# Side-chain changes in a minibinder against a cupin barrel protein

Target, a Cupin 2 conserved barrel domain protein from Bacillota: MISRGSEMFKEIKEQMRGGKGSVEITHILKQDEINGKARLIAKVSLNPGCSIGWHEHVNEEEIYYIIRGKALVDDNGEKHELNPGDASLTVGGKFHSIENIGDDVLEFVAIILLYV

Starting binder, 87 residues: QAASRRRRRRRSSFRSRRRLARLVAEAQEGRPELLELLRKGEMKISEAYQIAQKEYERMREEGFSTEDITEVLRIYSRPLEKLERGV

In silico complex, binder last:
């Protein structure tokens, strides 16, 4: 199957995980289109100063892959600046957050892989 | 060996363990009230996460380890994750 960027489902969440501002989630694939052990394959967009708050993954892991802008990722208590081409992996039992610390839109791919 | 990076290991003291136990107990006691407000629609899920975020920030400023912080926050966050995963 082919997923066309102009047809992808988009949603906006406010103060996601207690973060700041709005988060745009563009579902590259919808959950019912994913046949493997994943529950999220999306492009996420944050305007400057917006964030996804500190949260845990349980029986799953999440990958952030930065495609545009500058992120501050708090990886289970360690803060790292990520640029385009950088990635983070947060494994089950760990917490993380992400904030746009740049002056342009932050875009990243988010993938959640299920352990079961 | 060059110690250019000092691990800030706060020695776990008897007082620190007591304080952590109190924070855990307070979170456990507050959880049912929080969930009831969410069930009634009197609180948004984002507001519940903001309470957890403020607690995270406070505990970090006070020098708690990541392990201690996650022990407290997990009490709030796990029920919230169940509510939010419905997409």
């Amino acid at each position: 199957m082919i997923s066309r960027g102009s047809e992808m489902f988009k949603e906006i969440k406010e103060q996601m995980r207690g973060g700041k501002g709005s988060v745009e989630i563009t579902h590259i694939l919808k959950q019912d289109e994913i046949n493997g052990k994943a529950r999220l394959i999306a492009k996420v967009s944050l305007n400057p100063g917006c964030s996804i708050g500190w949260h845990e993954h349980v029986n799953e892991e999440e990958i952030y892959y930065i495609i545009r802008g500058k992120a501050l990722v708090d990886d289970n208590g360690e803060k790292h600046e990520l640029n385009p081409g950088d990635a983070s992996l947060t494994v089950g039992g760990k917490f993380h957050s992400i904030e746009n610390i740049g002056d342009d839109v932050l875009e990243f791919v988010a993938i959640i892989l299920l352990y079961v | 060996q060059a110690a250019s990076r000092r691990r800030r290991r706060r020695r776990s003291s008897f007082r620190s363990r007591r304080r952590l136990a109190r924070l855990v107990a307070e979170a456990q006691e507050g959880r049912p009230e929080l969930l009831e407000l969410l069930r009634k629609g009197e609180m948004k899920i984002s507001e519940a996460y903001q309470i957890a975020q403020k607690e995270y920030e406070r505990m970090r400023e006070e020098g708690f380890s990541t392990e201690d912080i996650t022990e407290v926050l997990r009490i709030y966050s796990r029920p919230l994750e169940k509510l939010e995963r419905g997409v």

The site spans target loops carrying Gln15, Arg17, Trp54 and Asn76, and strands carrying Glu56, Asp74 and Phe95. The binder meets this mixture of aromatic and polar groups mainly through its second and third helices. All structures and binding outcomes described here are computed rather than measured.

## Trial 1: Thr66 to Ile

The predicted binding outlook for Thr66 to Ile is positive. In binder helix 3, Thr66 rests against target Asn76 and hydrogen-bonds to its backbone. Isoleucine gives up that bond but touches target Trp54 and Gly77 as well as Asn76, while binder Ser77 gains a hydrogen bond to target Glu56. Broader nonpolar packing probably outweighs the lost bond. The change is carried forward.

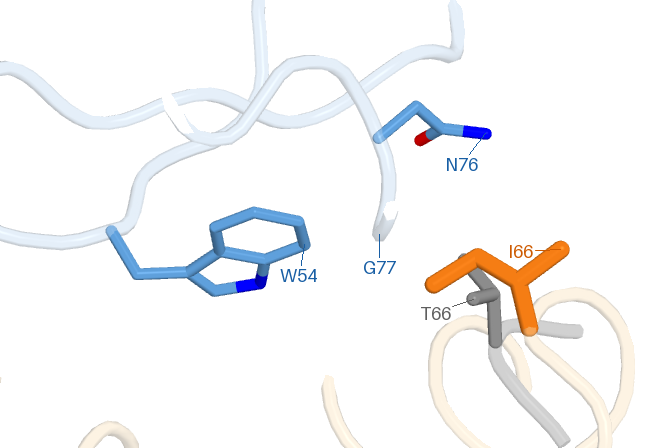
Thr66 to Ile, with the old side chain gray, the new one orange, and target Trp54, Asn76 and Gly77 blue. Dashes in these pictures mark polar contacts in a single prediction; the text goes by what most predictions agree on, which may be fewer bonds.

## Trial 2: Ser77 to Arg

With Ser77 to Arg, predicted binding deteriorates sharply relative to the running best. Ser77, in helix 3, hydrogen-bonds to target Glu56 and lies against target Phe95. The variant cannot be placed reliably on the target. Although arginine could pair with glutamate, it may be too bulky here. Serine stays.

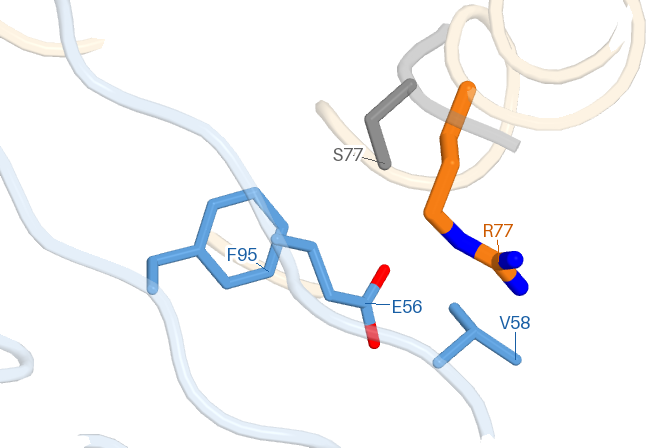
Ser77 to Arg, beside target Glu56, Val58 and Phe95.

## Trial 3: Arg60 to Gln

Arg60 to Gln yields a binder predicted to be roughly equivalent to the running best. From helix 2, Arg60 forms a salt bridge with target Asp74 and both touches and hydrogen-bonds to the backbone of target Gly77. Glutamine makes no persistent contact, suggesting that these interactions add little net benefit. The change is not adopted.

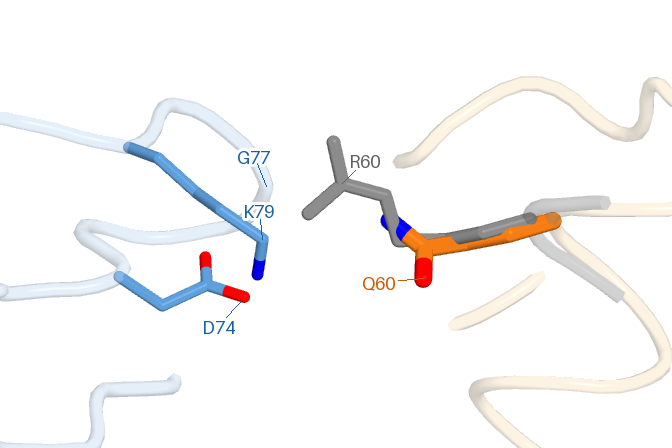
Arg60 to Gln, with target Asp74, Gly77 and Lys79.

## Trial 4: Arg74 to Asn

In short, Arg74 to Asn is expected to bind far worse. Binder Arg74, in helix 3, lies against target Glu56 and Phe95, forms a salt bridge with that glutamate and hydrogen-bonds to the backbone of target Gly93. No dependable complex emerges with asparagine, which presumably lacks the reach and charge for this network. Arginine is retained.

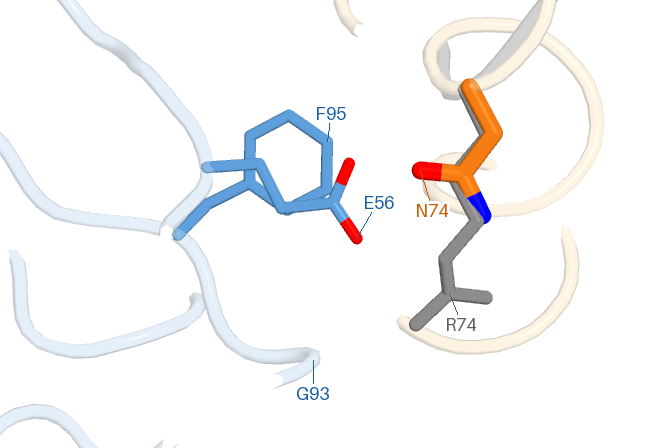
Arg74 to Asn, near target Glu56, Gly93 and Phe95.

## Trial 5: Tyr56 to Glu

Binder Tyr56 is changed to Glu, and the computed outcome is a large decline in binding. This helix 2 tyrosine sits against target Trp54 and Asp74 and hydrogen-bonds to the latter. The variant's placement is uncertain, but glutamate removes the ring and would plausibly repel the aspartate. The change is discarded.

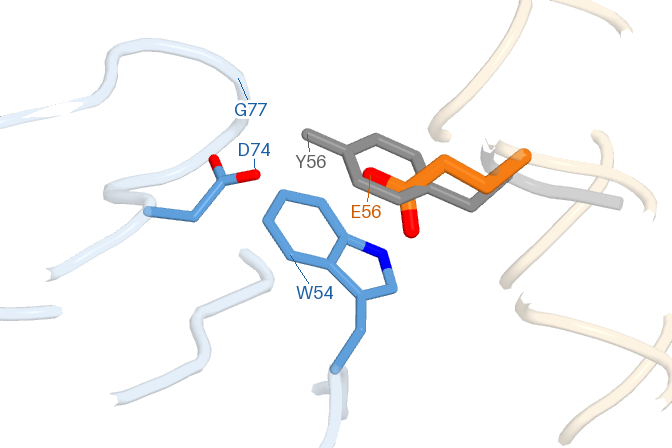
Tyr56 to Glu, laid onto the earlier design's pose, with target Trp54, Asp74 and Gly77.

## Trial 6: Ser46 to Arg

In the Ser46 to Arg variant, modelled recognition of the target is poorer. Either side chain touches target Gln15 from helix 2, so the extra bulk and charge find no new partner. Elsewhere, binder Tyr56 loses its packing against target Asp74, perhaps because the helix sits differently. Serine is kept.

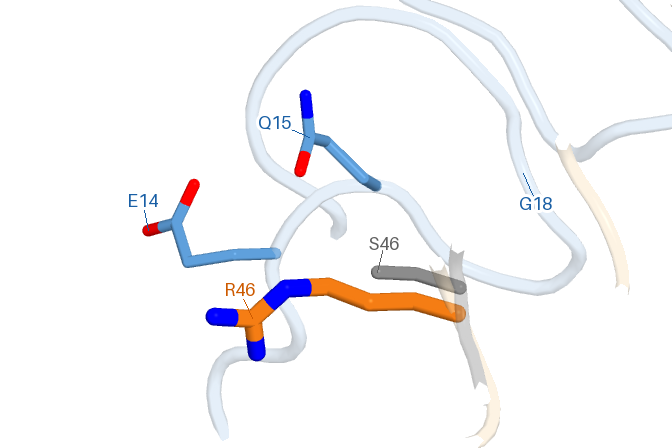
Ser46 to Arg, alongside target Glu14, Gln15 and Gly18.

## Trial 7: Arg74 to Phe and Glu81 to Ile

For Arg74 to Phe with Glu81 to Ile, the predicted outlook is strongly negative. These helix 3 changes remove the charges behind binder Arg74's salt bridge to target Glu56 and binder Glu81's to target Arg17. The more hydrophobic variant has no well-defined binding mode, and the effects of its changes cannot be separated. Neither is kept.

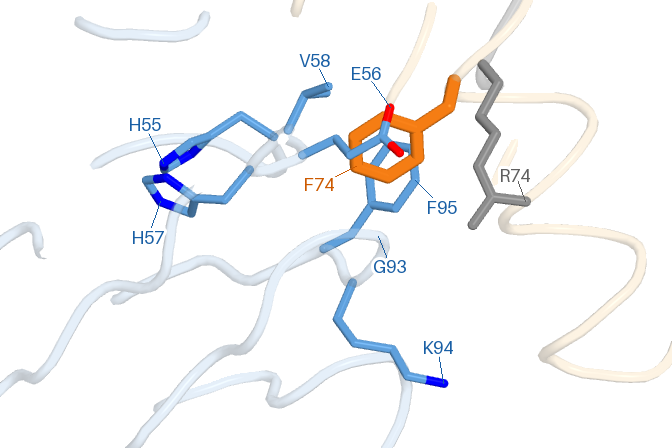
Arg74 to Phe, laid onto the earlier design's pose, among target residues including Glu56, Gly93 and Phe95.

## Trial 8: Ser46 to Gly

With Ser46 to Gly, computed binding deteriorates relative to the running best. Serine rests on target Gln15, whereas glycine only grazes target Glu14, Gln15 and Gly18. Binder Ile66 also loses contact with target Trp54, and binder Ser77 its hydrogen bond to target Glu56. Glycine may both reduce packing and loosen helix 2. Serine again stays.

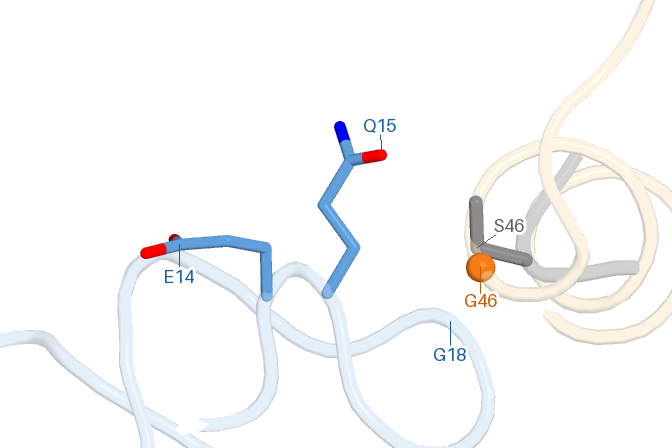
Ser46 to Gly, with target Glu14, Gln15 and Gly18.

## Trial 9: Tyr49 to Thr and Gly86 to Glu

Tyr49 to Thr and Gly86 to Glu, applied together, are predicted to yield a much looser binder. Tyr49, in helix 2, lies against target Arg17 and hydrogen-bonds to it, while the backbone of binder loop residue Gly86 hydrogen-bonds to target Arg39. The variant gives no trustworthy arrangement. Threonine may be too short, or glutamate may disturb the loop. Both are dropped.

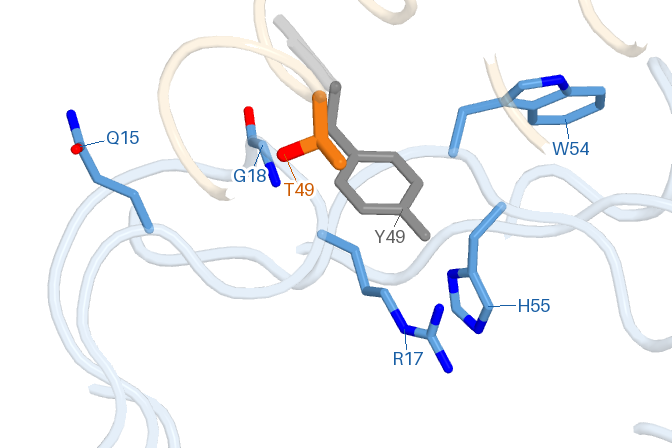
Tyr49 to Thr, near target residues including Gln15, Arg17 and Trp54.

## Trial 10: Tyr56 to Leu

The prediction for Tyr56 to Leu, in brief, is far worse binding. Leucine is hydrophobic but offers neither a ring for target Trp54 nor a hydroxyl for target Asp74, and the bound geometry is unresolved. Nonpolar character alone appears insufficient here, and tyrosine remains.

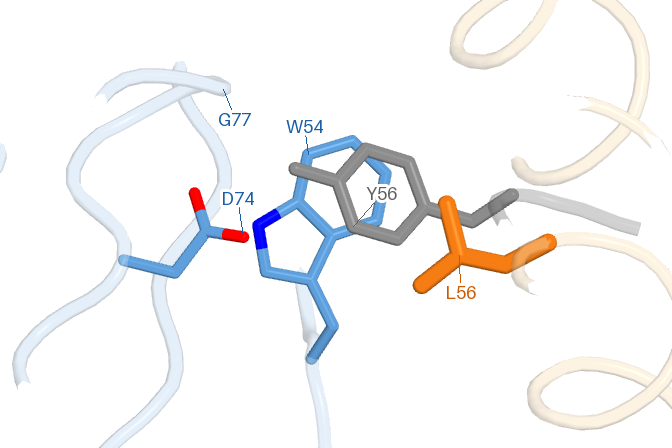
Tyr56 to Leu, beside target Trp54, Asp74 and Gly77.

## Trial 11: Gln53 to Asp

Binder Gln53 is changed to Asp, and the modelled outcome is a decline in binding. Both residues hydrogen-bond from helix 2 to the backbone of target Trp54, so the contacts do not explain the difference. One possibility is the cost of partly burying a charge. The change is not adopted.

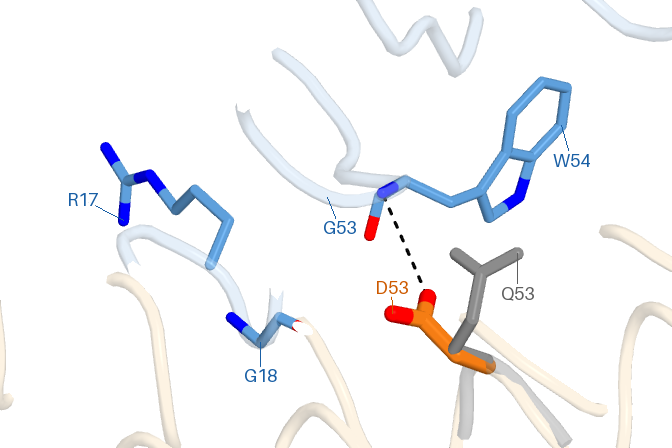
Gln53 to Asp, with target Arg17, Gly18, Gly53 and Trp54.

## Trial 12: Arg74 to Glu and Glu81 to Ser

In the variant combining Arg74 to Glu and Glu81 to Ser, predicted recognition is much poorer. No reliable complex is obtained. The first change would confront target Glu56 with a like charge, and the second removes a salt bridge to target Arg17. Either could contribute, and neither is retained.

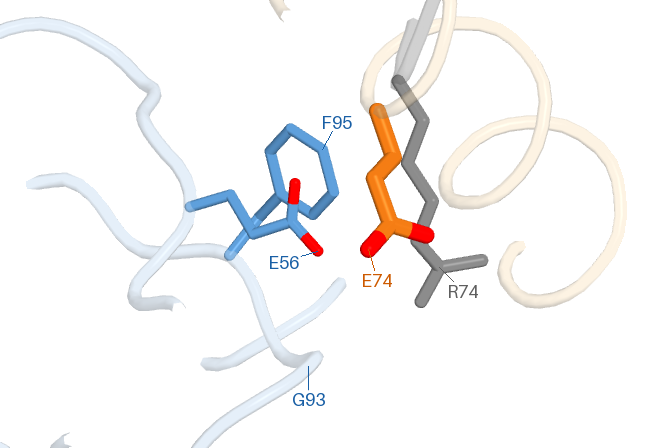
Arg74 to Glu, laid onto the earlier design's pose, with target Glu56, Gly93 and Phe95.

## Trial 13: Gln53 to Asn

The computed binding outlook for Gln53 to Asn is positive. Asparagine preserves the hydrogen bond to the backbone of target Trp54, also bonds to that of target Arg17, and settles against target Gly53 and Trp54. The shorter amide seems to fit these loops better, and the contrast with similarly sized aspartate suggests that neutrality or the donor NH₂ group matters. Asn53 joins Ile66 in the running best.

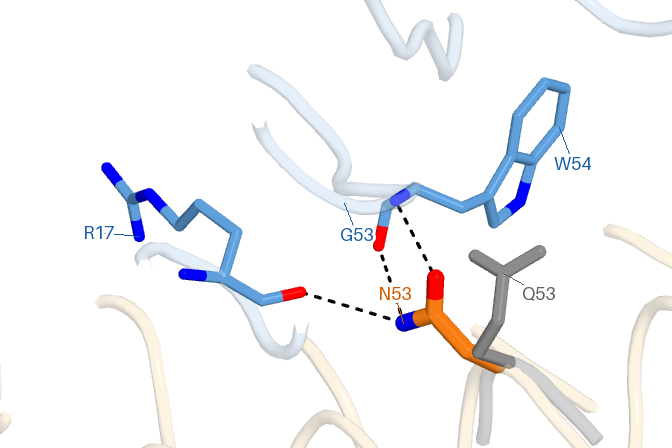
Gln53 to Asn, alongside target Arg17, Gly53 and Trp54.

## Trial 14: Tyr56 to Gly and Arg74 to His

With Tyr56 to Gly and Arg74 to His, predicted binding deteriorates relative to the running best. Glycine loses tyrosine's contacts with target Trp54 and Asp74. Histidine hydrogen-bonds to target Glu56 but lacks arginine's salt bridge and its reach to target Gly93 and Phe95. Binder Asn53 also stops packing against target Gly53. The decline cannot be assigned to one change, and both are discarded.

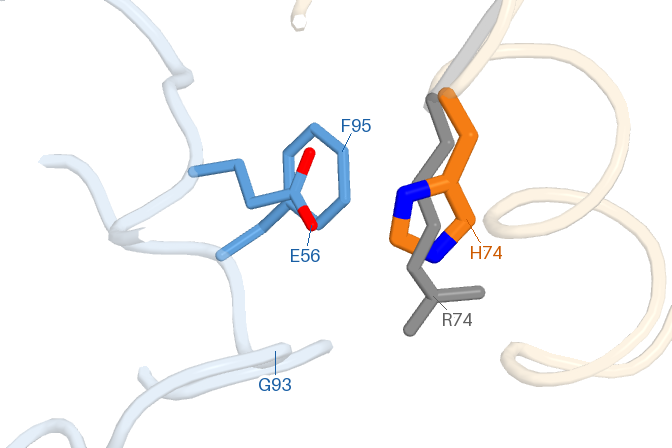
Arg74 to His, with target Glu56, Gly93 and Phe95.

## Trial 15: Asn53 to Gln and Glu84 to Asp

Asn53 to Gln and Glu84 to Asp are expected to yield a looser binder. Glutamine keeps only the bond to the backbone of target Trp54. In the binder's terminal loop, Glu84 forms a salt bridge with target Arg17, which the shorter aspartate scarcely reaches. New contacts from binder Gly86 to target Arg39, and from binder Val87 to target Met16 and Arg17, apparently do not compensate. Trial 13 implicates the reversal at position 53, leaving the role of Asp84 uncertain. Neither change is kept.

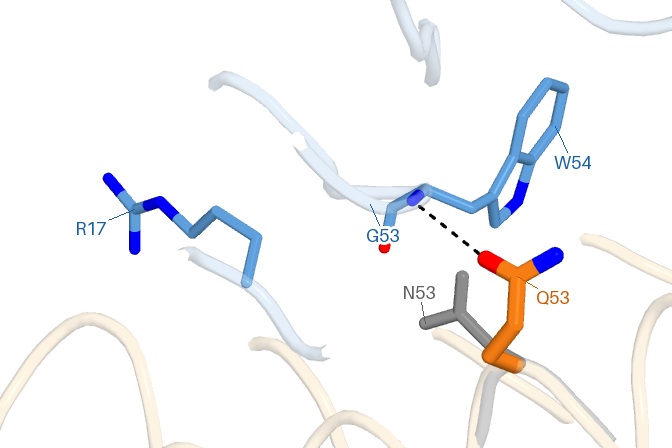
Asn53 to Gln, near target Arg17, Gly53 and Trp54.

## Trial 16: Ser46 to Ala

Put briefly, Ser46 to Ala leaves predicted binding about the same. Alanine touches target Gln15 as serine does, so the hydroxyl appears dispensable. Given the arginine and glycine results, this position seems to prefer a small side chain to a large one or none. The running best keeps serine.

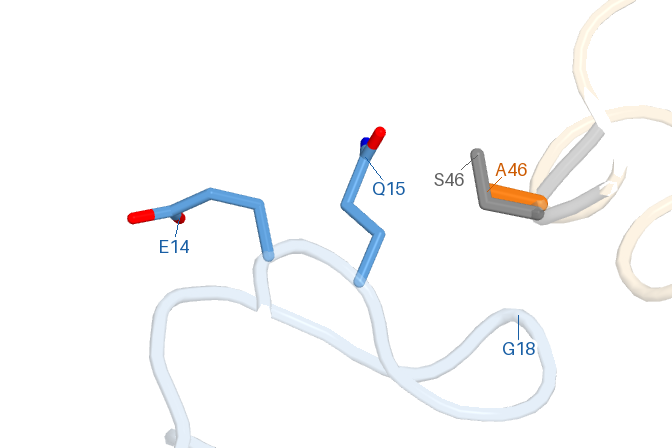
Ser46 to Ala, beside target Glu14, Gln15 and Gly18.

## Trial 17: Arg74 to His

Binder Arg74 alone is changed to His, and the predicted outcome is a steep decline. The binder shifts on the target, and histidine holds none of arginine's contacts. Binder Asn53 loses its bond to target Arg17, and binder Arg78 its packing against target Glu56, suggesting that Arg74 anchors the whole arrangement. Why the drop is milder alongside Gly56 in trial 14 is unclear. Arginine stays.

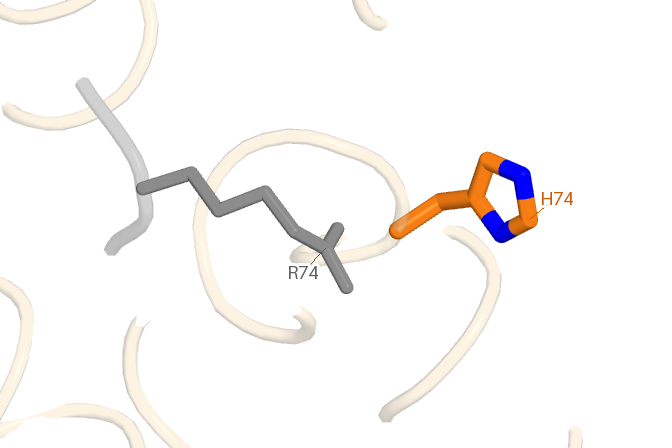
Arg74 to His, with the old binder laid onto the new pose and no target residue close enough to draw.

## Trial 18: Ile45 to Val and Leu73 to Ile

In the variant combining Ile45 to Val and Leu73 to Ile, modelled recognition is better. Position 45, in helix 2, has no lasting target contact before or after. In helix 3, Leu73 of the running best touches only target Phe95, whereas isoleucine also meets target Trp54. Binder Ile66 loses contact with target Gly77, and binder Ser77 with target Glu56 and Phe95. Bridging the aromatic rings may explain the gain, but neither change is tested alone. Both are carried forward.

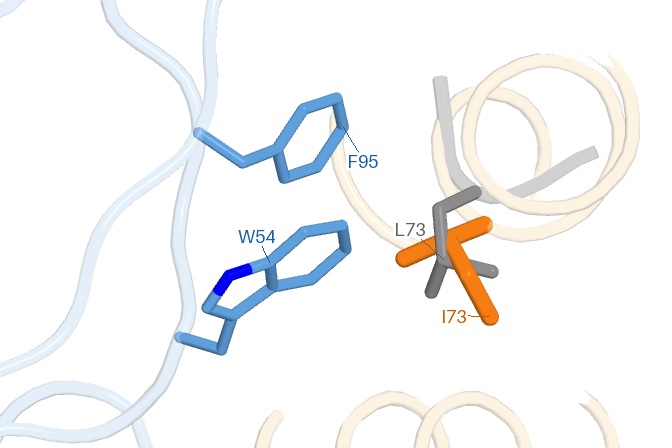
Leu73 to Ile, with target Trp54 and Phe95.

## The final design

The best design overall combines Ile45 to Val, Gln53 to Asn, Thr66 to Ile and Leu73 to Ile. It is predicted to bind far better than the starting design, with a confidently modelled interface.

Final sequence: QAASRRRRRRRSSFRSRRRLARLVAEAQEGRPELLELLRKGEMKVSEAYQIANKEYERMREEGFSIEDITEVIRIYSRPLEKLERGV

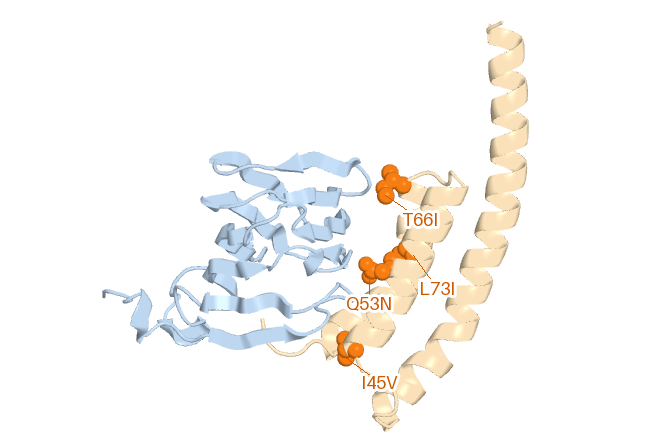
The final complex, with the target pale blue, the binder pale orange and side chains that differ from the start as orange spheres.

## What the target wants from a binder

The predictions favor nonpolar packing around target Trp54 and Phe95, supplied by binder Ile66, Ile69, Thr70 and Ile73, together with well-matched polar groups. Binder position 74 favors arginine, long and charged enough to engage target Glu56, Gly93 and Phe95. Position 56 favors tyrosine, with a ring for target Trp54 and a hydroxyl for target Asp74. Position 53 favors asparagine's short, neutral amide against the target's loop backbone, and position 46 a small residue, serine or alanine.

Binder Tyr49 and Glu84 engage target Arg17, although neither is tested alone, while Arg60 tolerates glutamine despite its salt bridge. The predictions disfavor every tested replacement of binder Tyr56 or Arg74, as well as aspartate at position 53, arginine at 77, and arginine or glycine at 46.